# A helical minibinder against ribosomal protein uL23

The target, large ribosomal subunit protein uL23 from a Chloroflexota bacterium: MSRSAAEVILGPVISEKSYAQSQLRKYTFRVAPDASKPEIARAIEEHYEAQGVKVESVNTLHVRGKDKRLGMRGAPGRTKNWKKAVVTLAEGQNLPDLFGSL

The starting binder, 80 residues long: DKDQEKRYRRTLLFAERMFDEMLRQLREDKKSPKSREFLKKIMRQQINNYKKRVKNSKKFNEEMKRKLINKVERYKKLVQ

Predicted complex (target, then binder):
């Protein structure tokens, strides 16, 4: 049984670089470290179902977490072992915000 | 009714996770003042987008909407 989008997508990666990449239909997220590319694509499409988002590709990079002590504010042990995903949308599409299909 | 309650709880937890992650990024040691202000700007935009989507949603009753909106007031204060 597949995980929900909320279990796969852990948060956005926000920087001037990642924001600029939205001009190229590329959006960067922190995702569960064991999430596969198809699982990530499905999660994005489900989360943005109301907007009709279609994922063209997903590129992932494994990132080693730095400091679990800074995550003591309710942060789980996952902050150490996380994955970065750059999701590319089909032509003519964009993500309007983080909250999609509320 | 039970589906609505589950959707409410999942939305609440998702919003909390997204904003907690943005706060974590805001507090990273190596950010320049310009980068911090950019992230604060994006966080304020996302808080406003969240509120707009909650207010316009047909998936929640008014009490749920109030609770969902109240949840993000903590984050709004932190990024002012």

The site on the target runs from Ala6 through Ile9–Glu16 to Tyr19, and takes in Arg30, His47, Gln51 and the C-terminal loop from Asp97 to Leu102. The binder has three helices and faces it with the first two. Every structure and binding effect described here is predicted by computer, not measured.

## The two contact helices

The first variant combines L39Y and Y50M in helix 2 with S57Y in the following loop, and is predicted to diminish binding. Tyr39 adds a hydrogen bond to the backbone of target Ile14, and Tyr57 reaches target Leu102. However, Met50 keeps target Phe99 while losing Leu102, and binder Arg53 loses its hydrogen bond to the target's Gly100 backbone. These losses may outweigh the gains, and the starting design remains the parent sequence.

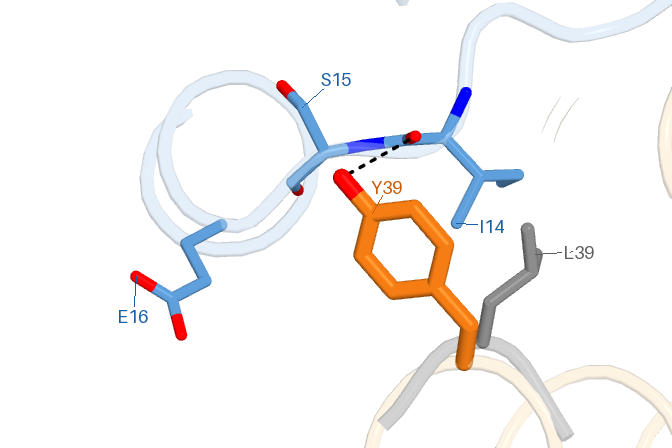
L39Y beside target Ile14, Ser15 and Glu16, with the old side chain in gray, the new one in orange and target residues in blue. These views use one predicted model apiece and draw its polar contacts as dashes; the discussion ignores those that don't recur across predictions.

F14Y and R24D in helix 1, with Q46K in helix 2, are computed to be unfavorable. Tyr14 keeps the phenylalanine's target partners, Ala6, His47 and Phe99, but brings a hydroxyl into largely nonpolar surroundings. Asp24 removes a positive charge near target Arg30 without forming a salt bridge, and Lys46 loses the glutamine's hydrogen bond to the target's Leu98 backbone. No single mutation can be blamed.

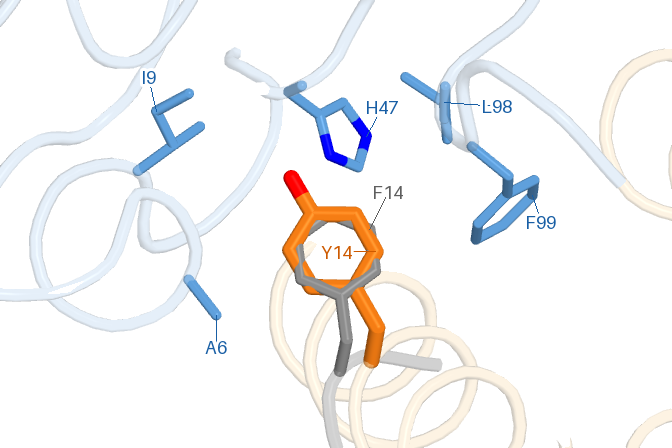
F14Y among target Ala6, Ile9, His47, Leu98 and Phe99.

R53K, in helix 2, is predicted to leave binding about the same and is not kept. Lysine preserves both the salt bridge to target Asp97 and the hydrogen bond to the Gly100 backbone, which suggests that either long, positive side chain serves.

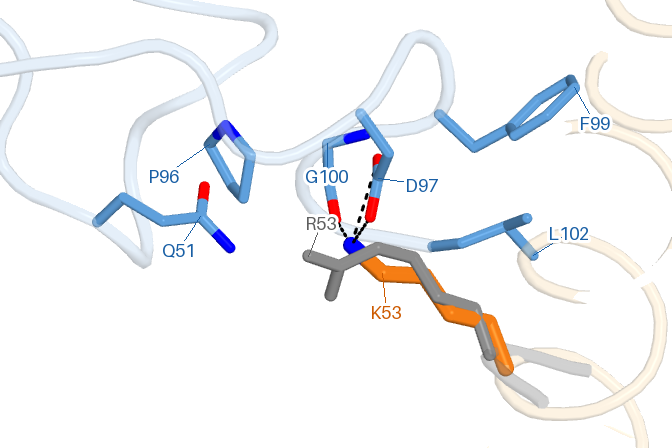
R53K with target Asp97, Gly100, Leu102 and their neighbors.

With R17M and E21W in helix 1 and Y50W in helix 2, the variant is expected to be a weaker binder. Met17 cannot make the arginine's hydrogen bond to the backbone of target Ala6. Trp21 spreads over target Gly11, Pro12 and Arg30 and bonds to the Pro12 backbone, but forfeits the salt bridge to Arg30. Trp50 extends to target Asp97. The added surface apparently fails to repay the lost polar pairings.

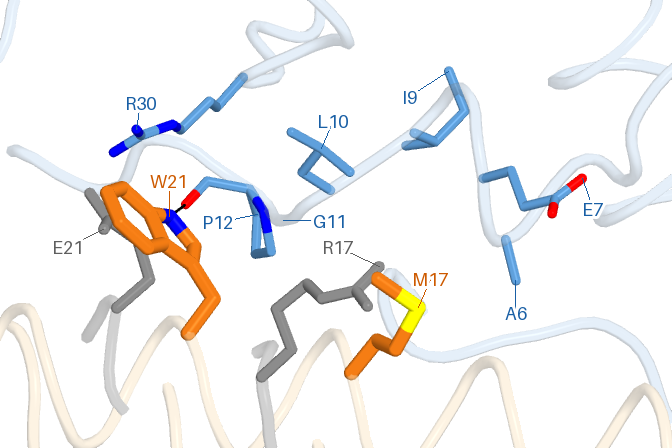
E21W and R17M near target Ala6, Gly11, Pro12 and Arg30.

## Helix 2 and its trailing loop

Q46H is predicted to boost binding. The glutamine's hydrogen bond to the target's Leu98 backbone disappears, and the histidine lies against both Asp97 and Leu98. Binder Phe14 also shifts from target Ala6 toward Ile9 and Tyr48. A flat, rigid ring may simply fit this surface better than a flexible amide. The variant becomes the parent sequence.

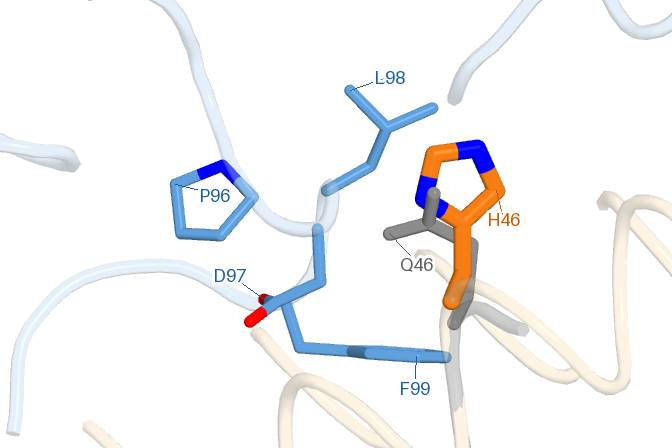
Q46H beside target Pro96 to Phe99, with the old binder laid onto the new pose.

L39I in helix 2, together with S57N and K59R in the loop, is predicted to stabilize the complex. Ile39 stays on target Ile14, and binder Phe38 and Ile42 now join it there. Arg59 replaces the lysine's packing against target Leu102 with a backbone hydrogen bond, while Asn57, like the serine, only grazes that residue. Closer nonpolar packing around Ile14 is a plausible cause, though the effects cannot be separated. All three mutations are carried forward.

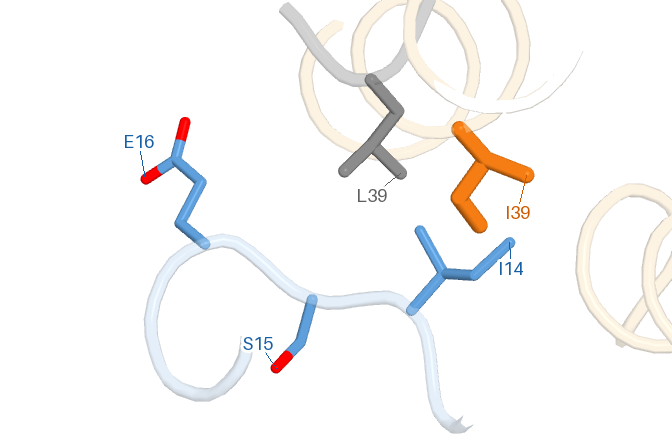
L39I next to target Ile14, Ser15 and Glu16.

## Around target Ile14 and the C-terminal loop

M22Y in helix 1, Y50A in helix 2 and R59L in the loop are computed to be strongly unfavorable. Tyr22 retains target Pro12 and Ile14 and adds Leu98. Ala50 still touches target Phe99, but offers only a methyl group in place of a ring, and Leu59 gives up the hydrogen bond to target Leu102. Thinner cover for Phe99 could account for part of the drop.

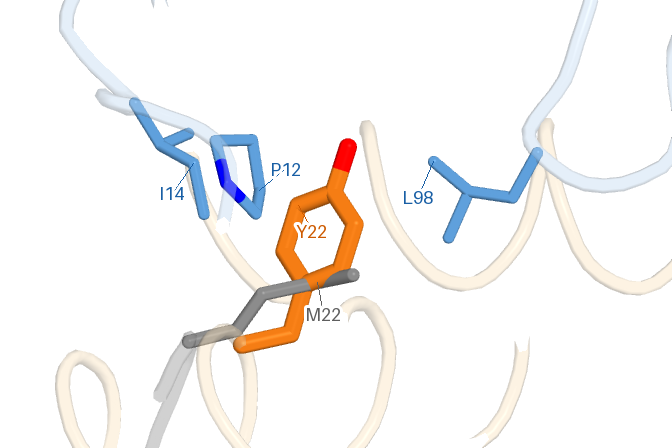
M22Y against target Pro12, Ile14 and Leu98.

Q25Y in helix 1, with I39L and Q45F in helix 2, is predicted to destabilize the complex severely. The amide of Gln25 bonds to the backbone of target Pro12 and Ile14, whereas tyrosine merely leans on Ser15. The binder shifts, with Leu39 leaving target Ile14 for Ser15 and Glu16, and Phe45 meeting target Pro96. Since leucine at position 39 reaches Ile14 in the starting design, the lost amide or the new aromatic bulk is the likelier cause.

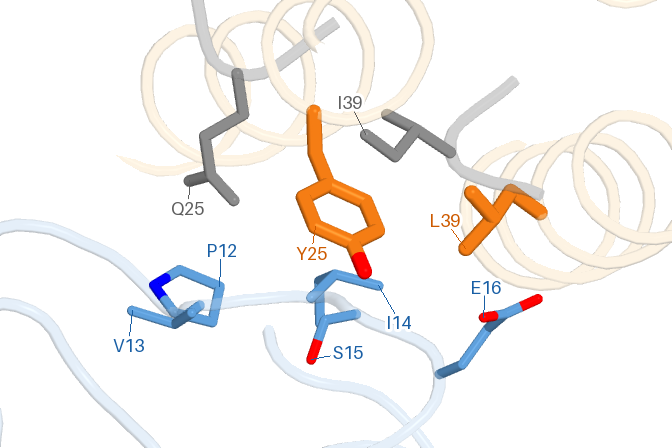
Q25Y and I39L along target Pro12 to Glu16.

Q45M, N49A and Y50F, all in helix 2, give what is expected to be a stronger binder. Met45, like the glutamine, only brushes target Tyr19, and Ala49 largely withdraws from target Asp97. Phe50 keeps a ring on target Phe99 while shedding the hydroxyl, and binder His46 gains a hydrogen bond to Tyr19. A less polar, more helix-favoring face may help, but no mutation is isolated. This becomes the parent sequence.

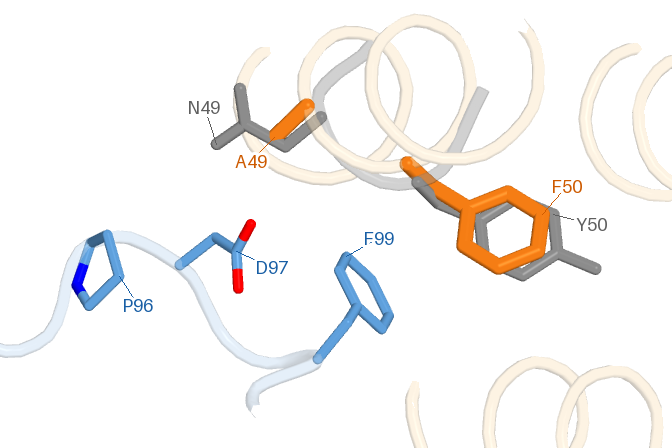
N49A and Y50F near target Pro96, Asp97 and Phe99.

R53H is predicted to diminish binding sharply. The histidine still lies against target Phe99 and Gly100, but the salt bridge to Asp97 becomes a simple hydrogen bond, and the bond to the Gly100 backbone is lost. Histidine is shorter than arginine or lysine and mostly uncharged, so reach and charge appear to matter here.

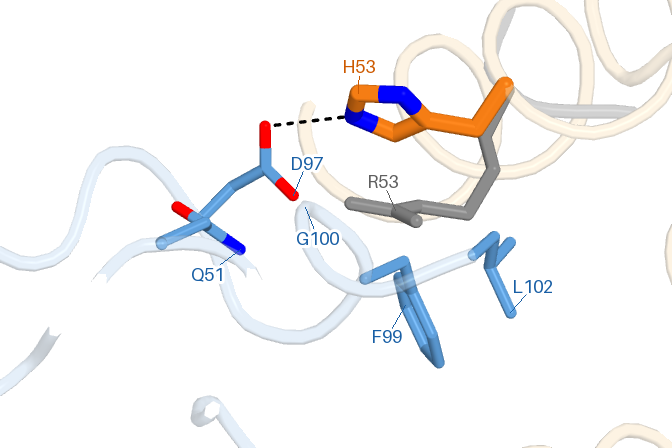
R53H with target Asp97, Phe99, Gly100 and Leu102.

## Helix 3 and the rim of the site

V79A, at the end of helix 3, is computed to be neutral. Neither side chain engages the target, and the parent sequence stands.

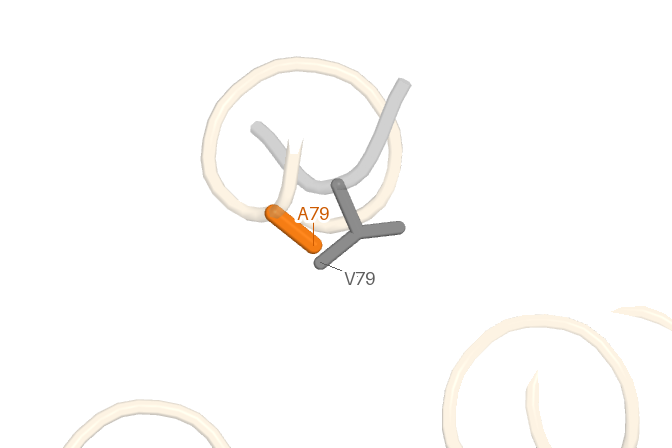
V79A, with no target residue near enough to draw.

For T11V in helix 1, predicted binding hardly moves. Valine sits more closely against target Leu102 than threonine does, but this contact at the rim seems to add little, and it is not adopted.

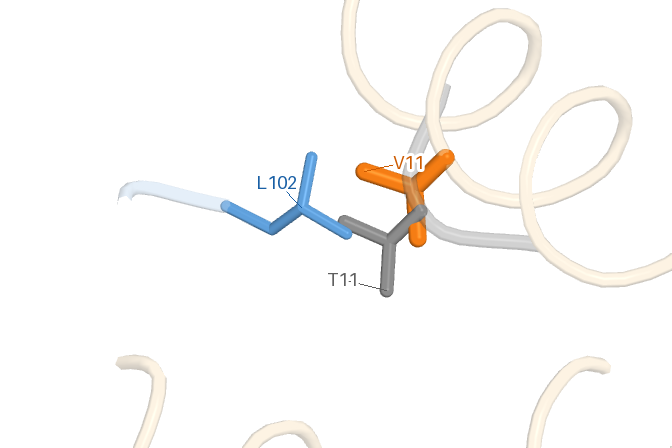
T11V beside target Leu102.

R66Q is expected to bind about as well as the parent sequence and is set aside. It removes a charge from helix 3 at a position with no lasting target contact.

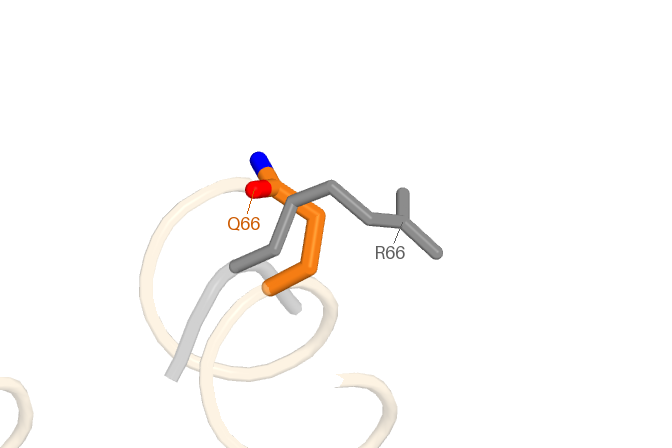
R66Q, with no target residue in range.

F38V in helix 2, with V72M and E73D in helix 3, is predicted to destabilize the complex. Phe38 spans target Ile14, Ser15, Glu16 and Tyr19, while valine reaches only Glu16. The other positions are away from the target, so the missing ring is the probable cause.

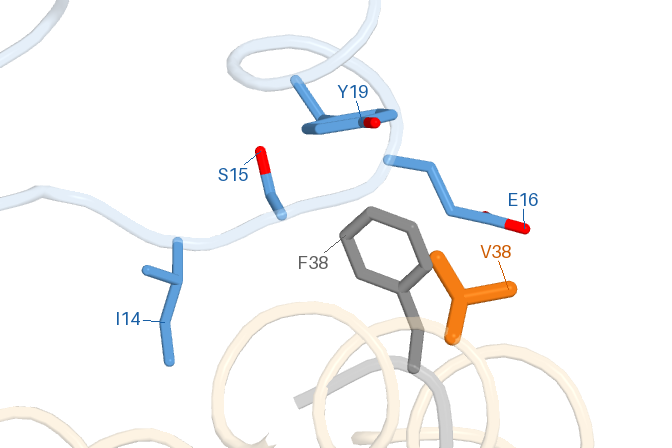
F38V opposite target Ile14, Ser15, Glu16 and Tyr19.

Together, E63A, V72M and V79A have no appreciable predicted effect and are not retained. All lie in helix 3, out of contact before and after. The result also suggests that V72M is not behind the previous variant's loss.

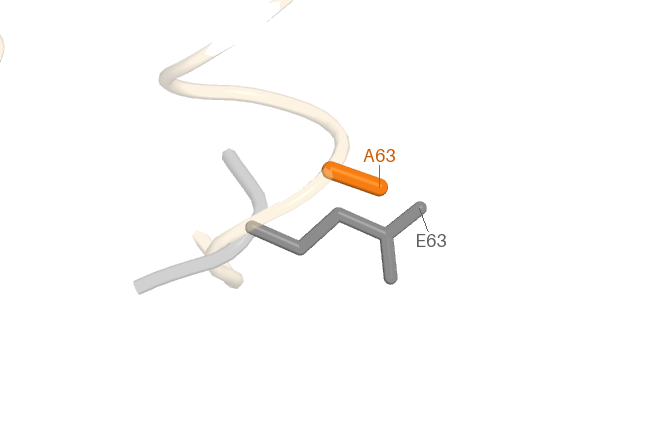
E63A, with no target residue close enough to show.

## Along helix 1 and the start of helix 2

R17W and M18L in helix 1, with R59A in the loop, are expected to make a much weaker binder. Trp17 exchanges the hydrogen bond to target Ala6 for bonds to the Ile9 and Leu10 backbone and extensive packing. Leu18 leaves the methionine's target partners, Leu10, Gly11 and Leu98, for Pro12 and Phe99, and binder Arg53 loses its bond to target Gly100. Arg59 has no persistent contact in the current parent sequence, so the rearrangement along helix 1 is the likelier explanation.

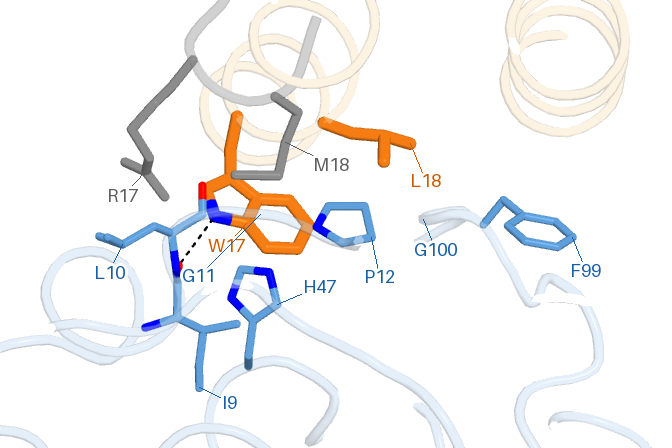
R17W and M18L with target Ile9 to Pro12, His47 and Phe99.

K34R and I39A in helix 2, plus K77R in helix 3, are computed to be neither favorable nor unfavorable, and are not kept. Position 34 still only skims target Glu16, and position 77 stays clear of the target. Ala39 still touches target Ile14, which binder Leu26 now also reaches, perhaps making up for the smaller side chain. Binder His46 loses its hydrogen bond to target Tyr19, so that bond seems dispensable.

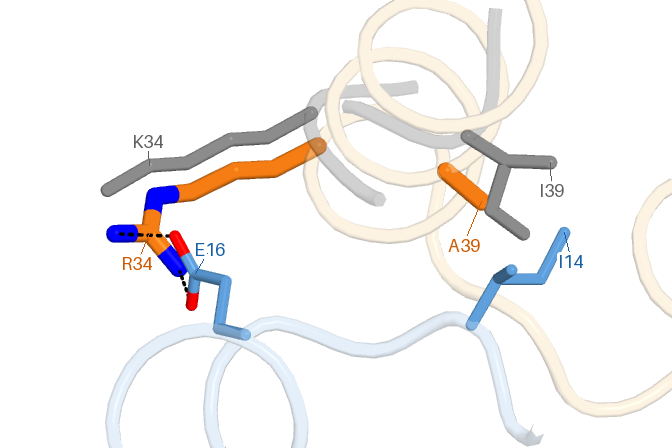
I39A and K34R near target Ile14 and Glu16.

D3A, at the start of helix 1, leaves predicted binding essentially unchanged and is not adopted. Neither residue reaches the target.

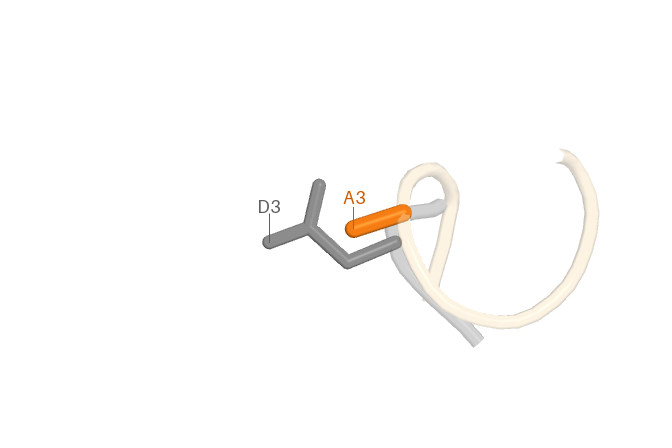
D3A, with no target residue nearby to draw.

## What this target wants from a binder

The best design carries L39I, Q45M, Q46H, N49A, Y50F, S57N and K59R. It is expected to be a much stronger binder than the starting design, and its interface is modelled with confidence.

Its sequence: DKDQEKRYRRTLLFAERMFDEMLRQLREDKKSPKSREFIKKIMRMHINAFKKRVKNNKRFNEEMKRKLINKVERYKKLVQ

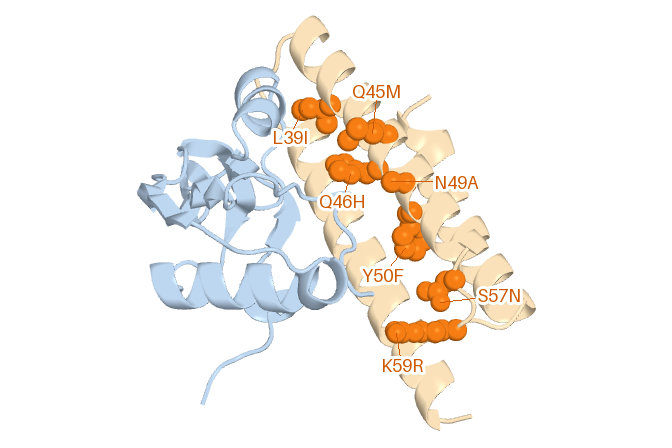
The final complex, with the target in pale blue, the binder in pale orange and side chains that differ from the start as orange spheres.

The predictions favor nonpolar cover for two parts of the target. Binder Met22, Phe38, Ile39 and Ile42 surround target Ile14, with a large ring preferred at position 38 and a small side chain tolerated at 39. Binder Phe14, Phe19 and Phe50 meet target Phe99, while Met18 and His46 rest against target Leu98.

They also favor specific polar partners: a long, positive side chain at binder position 53 for target Asp97 and the Gly100 backbone, Glu21 for target Arg30, and Arg17 and Gln25 for the target's exposed backbone. The evidence is direct for positions 46 and 53, while the other preferences rest on combined mutations or on contacts alone.

The models argue against histidine at position 53, against shrinking the rings at 38 or 50, and against replacing the polar residues at 17, 21 or 25 with bulky aromatics, even when these add contacts. The changes tried in helix 3 and near the binder's N-terminus offer no predicted gain.